# Side-chain substitutions in a nanobody against a (2Fe-2S) ferredoxin domain-containing protein

The target was a (2Fe-2S) ferredoxin domain-containing protein from Nitrobacteraceae.

Target sequence: MPAPHPPRADRPYMTIMPPQSSPTIARPKRPPPVLICGKCLSRIDDGKKLKQALKAELKQRAVADGGKRAKLVTTGCLGICPKRAVVTASAATLGRGEYVLMEDRKDVADAMAALMPEEEA

Starting nanobody, numbered sequentially along the chain: QVQLVQSGGGLVQAGGSLRLSCAASVRDYIILGMGWYRQAPGKQRELVADITRKGRTRYADSGKGRFTISRDNAKNTVYLQMNRLKPEDTAVYYCHAEVFGDGVEDAWGQGTQVTVSS

Backbone model:
Amino acid sequence: MPAPHPPRADRPYMTIMPPQSSPTIARPKRPPPVLICGKCLSRIDDGKKLKQALKAELKQRAVADGGKRAKLVTTGCLGICPKRAVVTASAATLGRGEYVLMEDRKDVADAMAALMPEEEA
Amino acid sequence: QVQLVQSGGGLVQAGGSLRLSCAASVRDYIILGMGWYRQAPGKQRELVADITRKGRTRYADSGKGRFTISRDNAKNTVYLQMNRLKPEDTAVYYCHAEVFGDGVEDAWGQGTQVTVSS
């Protein structure tokens, strides 16, 4: 029995092509995270309560949508660093080049409208 | 480019009142917080009052109950009403603004002298 067909030794991909392929892409089912600046949180009164209020709104949105909760991810500086506001962002706001600033937990409900807008008007 | 134009100030007798104003002239920038600082000779610059974009205020203890900060966002202007002035309030008063353009920057007015005589 002759050997199976060997790969063509003269083809260019015997020489591994340099990496200009697309990166490996992961596509989780969980919604993209909401980002919150940790330094901003540490500088405001009741930053812990603001963070908890935002987590609660993300949970409530997941229940309403029948899906998984977006993670709230604490980040370093997002490049804005106001003295008395917390900088947040989401996939929706970053797609528009926008950041949402909250001064205290009373702003969280309105911030959710921008961070995770409802589908279609 | 941010330019803060201060007005008000001057000499007043103890117990008197003064109103400081500061208008920000900006193009393509967002003004976040605004406020007032002061510096007396031989002392460090200290916060007097500040006010957030949504109107939330903060006051230093030295002026609490006597000073009122307000802002007019349509005019990008901050005000400091100073009542029942004391000689200890004598200082150069500086307007401050947090502005966002390419990043957050601090902008300062040139200062105005407030002198409270006994």

All structures and binding outcomes described here were predicted by computation, and none was measured in an assay.

Design 1. Binding to the target was assessed for the p.His96Gln variant, which was predicted to bind about as strongly as the starting nanobody, the first baseline. His96, at the base of CDR3, only grazed target Lys83, and glutamine did the same. Exchanging polar side chains at such a marginal contact apparently mattered little, and histidine was retained.

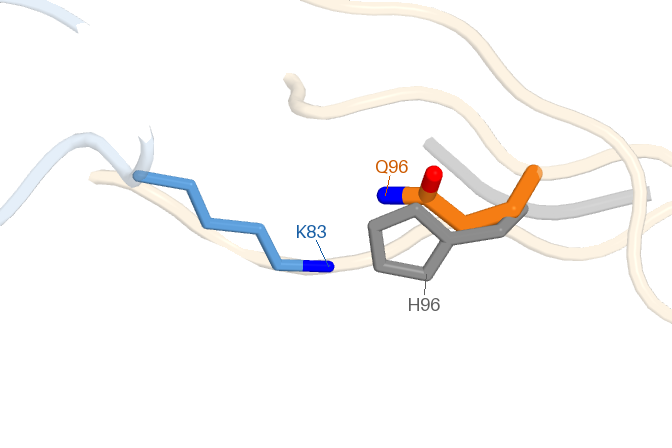
Close-up of p.His96Gln and target Lys83, with the old side chain gray, the new one orange and the target residue blue. These views use one predicted model apiece and draw its polar contacts as dashes; the text follows the consensus of the predictions, so the two can differ.

Design 2. As modelled, p.Gly33Leu was a large gain for binding. Gly33 in CDR1 had made no stable contact with the target, whereas leucine lay against target Lys83 and Arg84. Binder Arg56 also gained a backbone hydrogen bond to that arginine. Lysine and arginine carry their charges on long hydrocarbon stems, and leucine probably supplied the nonpolar surface to cover them. This design became the baseline.

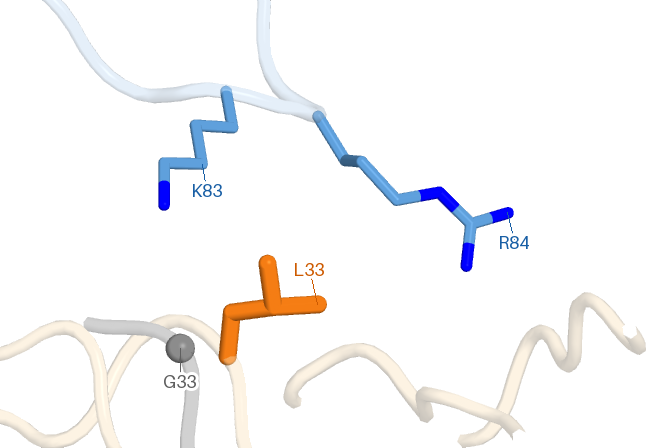
The p.Gly33Leu substitution with target Lys83 and Arg84.

Design 3. Relative to the baseline, p.Ile51Val was expected to bind about the same. Ile51 in CDR2 had brushed target Arg84, and valine, one carbon smaller, had no lasting contact with the target. So faint a touch had probably contributed little. The substitution was not carried forward.

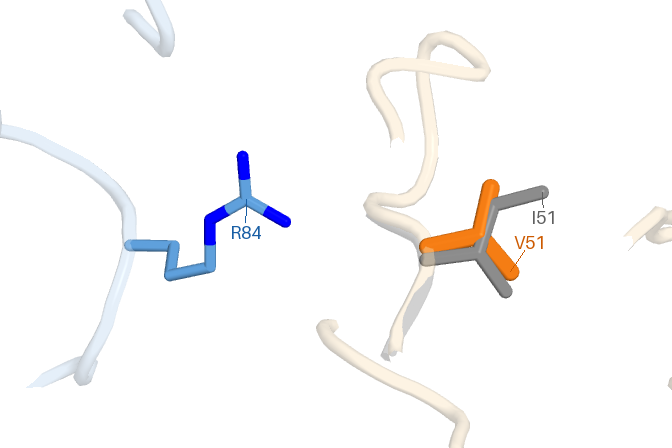
The p.Ile51Val substitution with target Arg84.

Design 4. The computed verdict on p.Val104Leu was improved binding. Val104 in the binder's CDR3 had only skimmed target Ile80, Cys81 and Pro82, while leucine settled against Cys81 and Pro82. Its extra reach seemed to close a gap over this largely nonpolar stretch of target loop. The substitution joined Leu33 in the baseline.

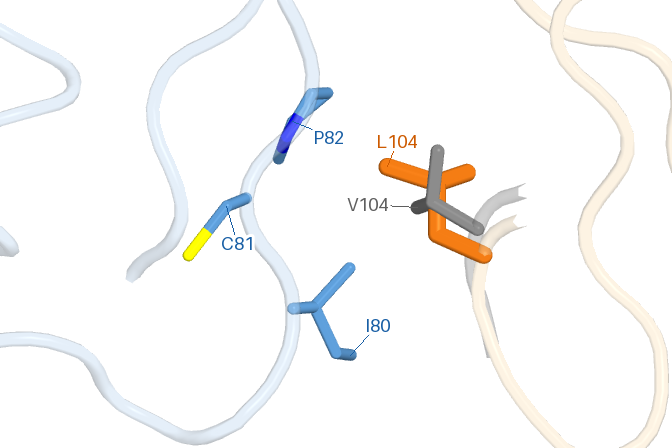
The p.Val104Leu substitution with target Ile80, Cys81 and Pro82.

Design 5. When the p.Leu33Trp variant was assessed, it was predicted to bind far less strongly than the baseline. Tryptophan rested against target Lys83 and Arg84, just as leucine had, so the identity of its partners did not explain the drop. One possibility was that a broad, rigid ring fitted their stems less comfortably than a smaller, branched side chain. Leu33 stayed in CDR1.

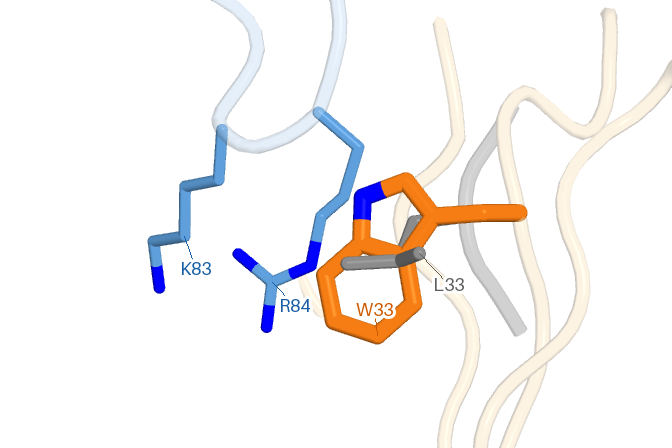
The p.Leu33Trp substitution with target Lys83 and Arg84.

Design 6. In the predictions, p.Leu32Val was a loss for binding. Leu32 in CDR1 had packed against Leu101 on a target strand, but the shorter valine scarcely reached that residue or target Pro82. Binder Glu98 gained a salt bridge with target Lys83, which apparently did not compensate for the loosened hydrophobic contact. The baseline kept Leu32.

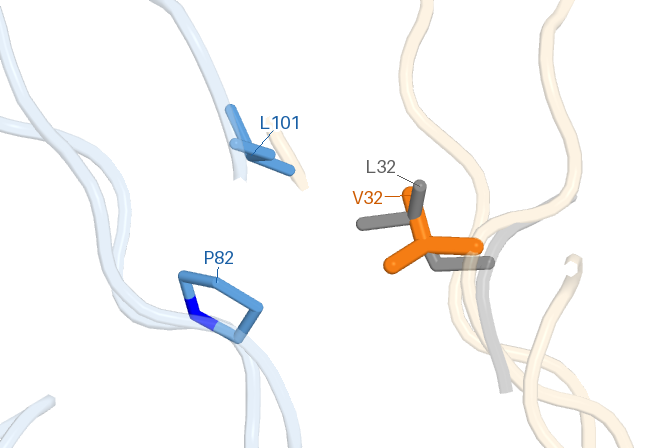
The p.Leu32Val substitution with target Pro82 and Leu101.

Design 7. Compared with the baseline, p.Leu33Glu was expected to bind far worse. Glutamate formed a salt bridge with target Arg84 but gave up leucine's packing against Lys83 and Arg84. Elsewhere, binder Lys54 lost its packing against target Asp107, and binder Leu104 no longer rested on target Cys81 and Pro82. A complementary charge thus seemed a poor trade for a close nonpolar fit, even beside basic residues. Leucine was retained.

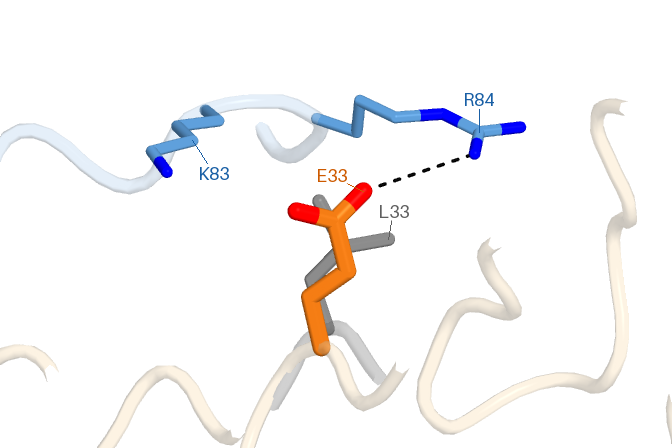
The p.Leu33Glu substitution with target Lys83 and Arg84.

Design 8. The modelled verdict on p.Ile30Leu was improved binding. Neither isoleucine nor leucine at this CDR1 position made a persistent contact with the target, so the contacts offered no explanation. The different branching might have influenced how the loop sat, although that remained conjecture. Leu30 was carried forward with Leu33 and Leu104 as the new baseline.

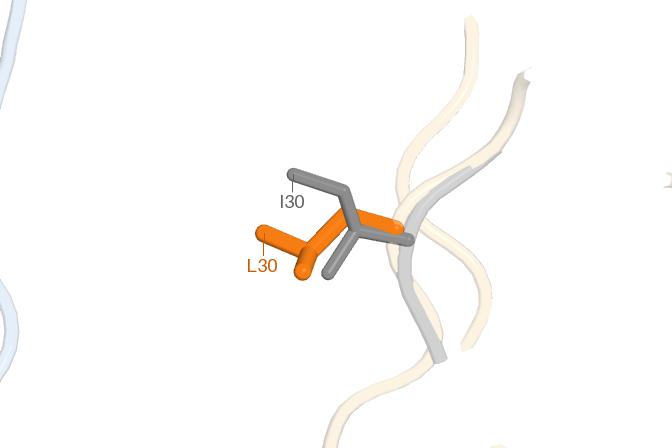
The p.Ile30Leu substitution, with no target residue close enough to be drawn.

Design 9. On assessment, the p.Phe100Leu variant was predicted to bind about as strongly as the baseline. The ring of Phe100 in CDR3 had leaned on target Ile80, which the replacement touched only lightly. Meanwhile, binder Leu104 picked up packing against that same isoleucine, so one hydrophobic contact may have offset the other. The baseline kept Phe100.

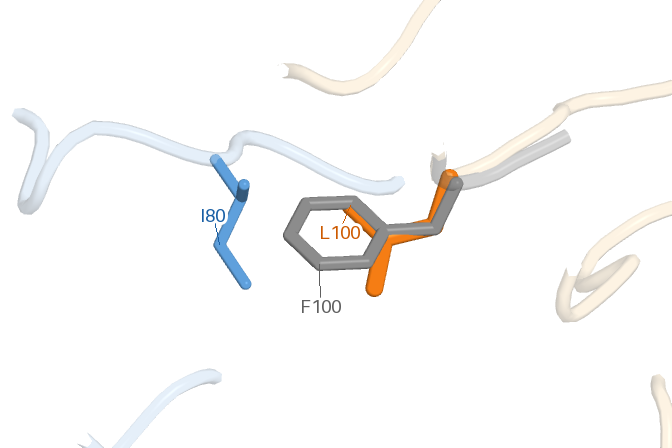
The p.Phe100Leu substitution with target Ile80.

Design 10. As computed, p.Leu33Tyr was a large loss for binding. Tyrosine still lay against target Lys83 and Arg84, but binder Leu32 lost its packing with target Leu101, and the backbone hydrogen bond between binder Arg56 and target Arg84 disappeared. Together with the tryptophan result, this suggested that a bulky aromatic ring could reach the same partners yet fit the site poorly. Leu33 remained.

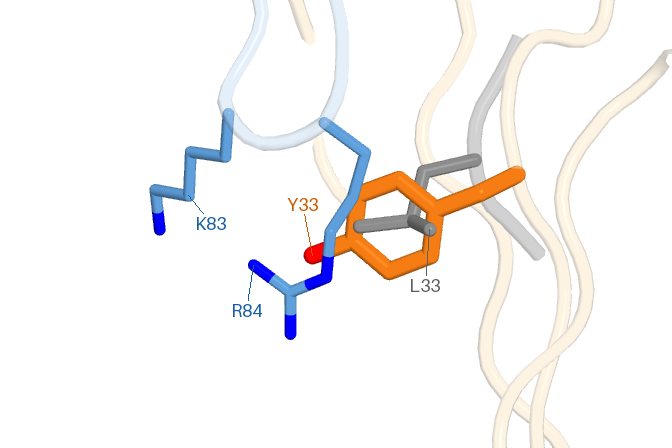
The p.Leu33Tyr substitution with target Lys83 and Arg84.

Design 11. Set against the baseline, p.Gly55Leu was expected to bind much the same. Neither glycine nor leucine at this CDR2 position engaged the target steadily. The neighbouring binder Arg56 gained a salt bridge with target Asp107, without evident benefit. The added hydrophobic surface presumably had nothing on the target to cover, and the substitution was left out.

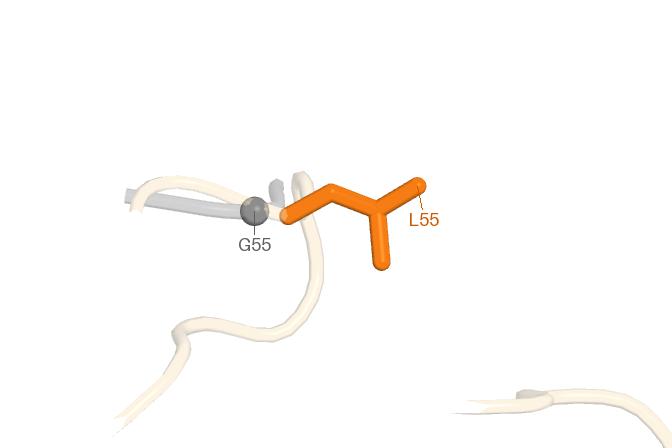
The p.Gly55Leu substitution, with no target residue near enough to be shown.

Design 12. The predicted verdict on p.Glu98Leu was greatly reduced binding. Glu98 in CDR3 had packed against target Pro82 and Lys83 and formed a hydrogen bond to the Lys83 backbone. With leucine, the complex could not be modelled reliably, so its new contacts were unknown. A leucine side chain cannot make that hydrogen bond, which offered a plausible but unconfirmed cause. Glu98 was kept.

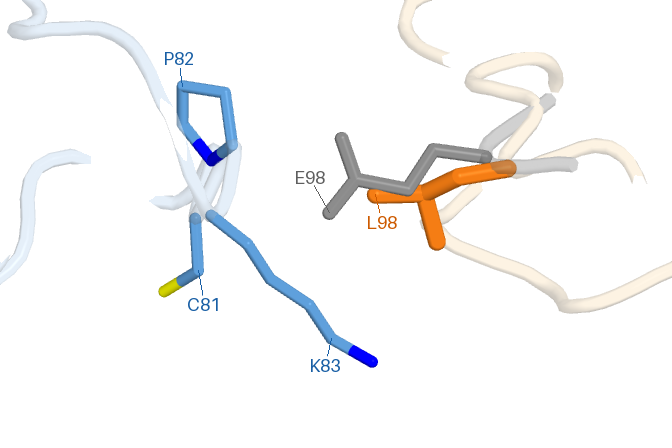
The p.Glu98Leu substitution with target Cys81, Pro82 and Lys83.

Design 13. Binding was assessed for the p.Asp50Phe variant and was computed to be far weaker than for the baseline. Asp50 in CDR2 had formed a salt bridge with target Arg84, whereas phenylalanine merely lay against it. Packing of binder Leu33 with target Lys83 and of binder Thr52 with target Arg84 was also lost, and target Asp107 exchanged its salt bridge with binder Lys54 for one with binder Arg56. Both the missing charge and the added bulk probably contributed. Asp50 stayed.

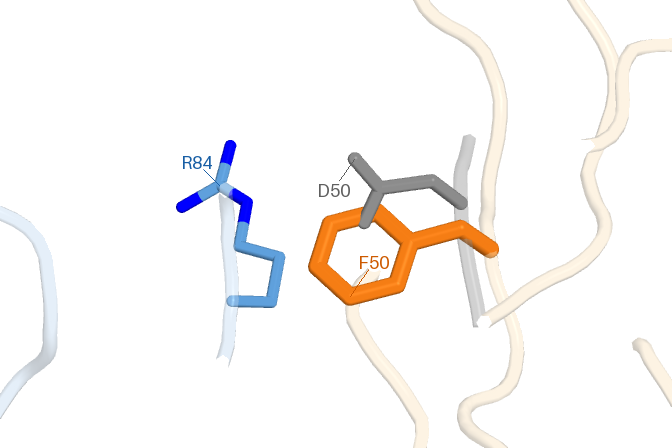
The p.Asp50Phe substitution with target Arg84.

Design 14. By prediction, p.Leu32Phe was a loss for binding. Phenylalanine preserved the CDR1 contact with target Leu101 and added packing against target Pro82, while binder Leu104 gained packing against target Ile80. These additions did not account for the outcome. Since the smaller valine had also fallen short, the site seemed to prefer the particular size and shape of leucine, which was retained.

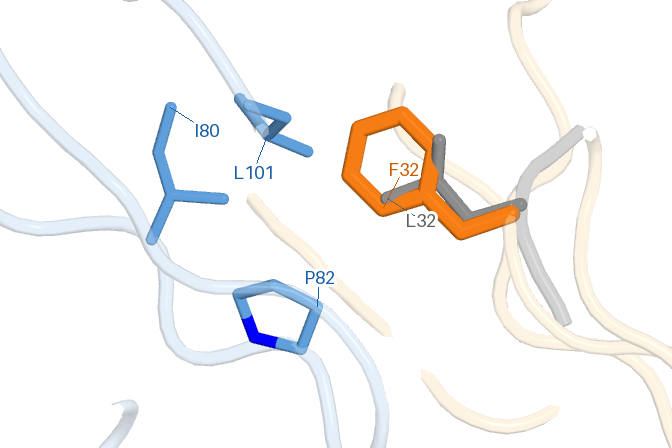
The p.Leu32Phe substitution with target Ile80, Pro82 and Leu101.

Design 15. Relative to the baseline, p.Lys54Phe was expected to bind far worse. Like Lys54 in CDR2, phenylalanine made a backbone hydrogen bond to target Glu103 and packed against Glu103 and Asp107. What vanished was the salt bridge to Asp107, on a target helix. The positive charge therefore appeared important, and placing a nonpolar ring against acidic side chains may have added a cost of its own. Lys54 was kept.

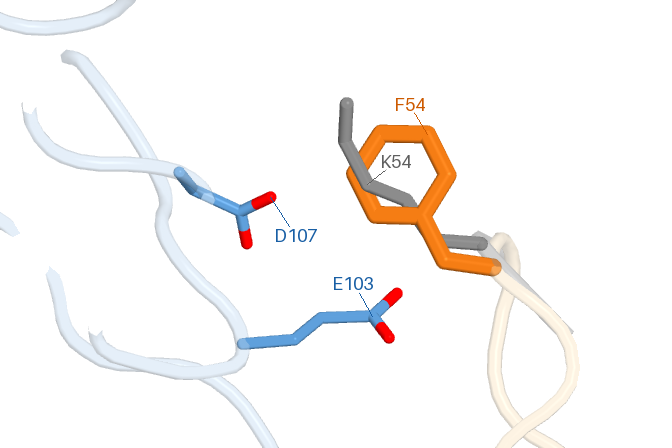
The p.Lys54Phe substitution with target Glu103 and Asp107.

Design 16. The computed verdict on p.Glu98Gln was reduced binding. Glutamine reproduced glutamate's packing against target Pro82 and Lys83 and its hydrogen bond to the Lys83 backbone, and binder Arg56 gained a salt bridge with target Asp107. No lost contact explained the decline, but a neutral amide may have made a weaker hydrogen bond or been less attracted to this basic loop. The penalty was milder than with leucine, consistent with roles for both polarity and charge. Glu98 remained.

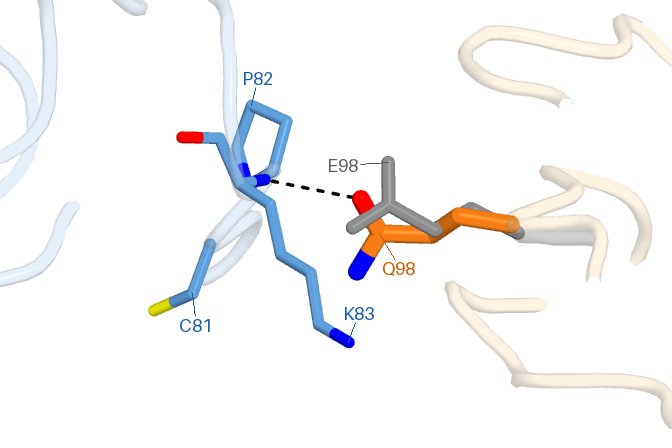
The p.Glu98Gln substitution with target Cys81, Pro82 and Lys83.

The best design overall was design 8, p.Ile30Leu/p.Gly33Leu/p.Val104Leu. It was predicted to bind far better than the starting nanobody, and its interface was modelled with moderate confidence.

Final sequence: QVQLVQSGGGLVQAGGSLRLSCAASVRDYLILLMGWYRQAPGKQRELVADITRKGRTRYADSGKGRFTISRDNAKNTVYLQMNRLKPEDTAVYYCHAEVFGDGLEDAWGQGTQVTVSS

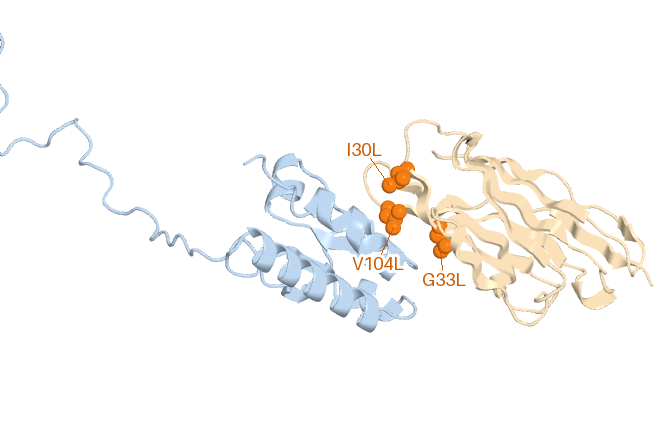
The whole final complex, with the target pale blue, the binder pale orange and the side chains of p.Ile30Leu/p.Gly33Leu/p.Val104Leu as orange spheres.

For this target, the predictions favored medium-sized aliphatic side chains set among well-placed charges. Leucine suited binder position 33 against target Lys83 and Arg84, position 32 against target Leu101, and position 104 against target Cys81 and Pro82. It was also preferred to isoleucine at position 30, for no visible reason. Position 100, beside target Ile80, accepted phenylalanine or leucine.

Among polar residues, the predictions favored binder Asp50 opposite target Arg84, binder Lys54 opposite target Asp107, and binder Glu98 at the backbone of target Lys83. Binder Thr52, Arg53, Arg56, Arg58 and Asp106 also contacted the target in the final model, but were never varied.

The predictions disfavored aromatic rings, glutamate or a bare glycine at binder position 33, valine or phenylalanine at 32, and the uncharged replacements tried at 50, 54 and 98. The peripheral changes at 51, 55 and 96 made little difference. Overall, predicted binding benefited when leucine filled a gap and the existing charges were left in place.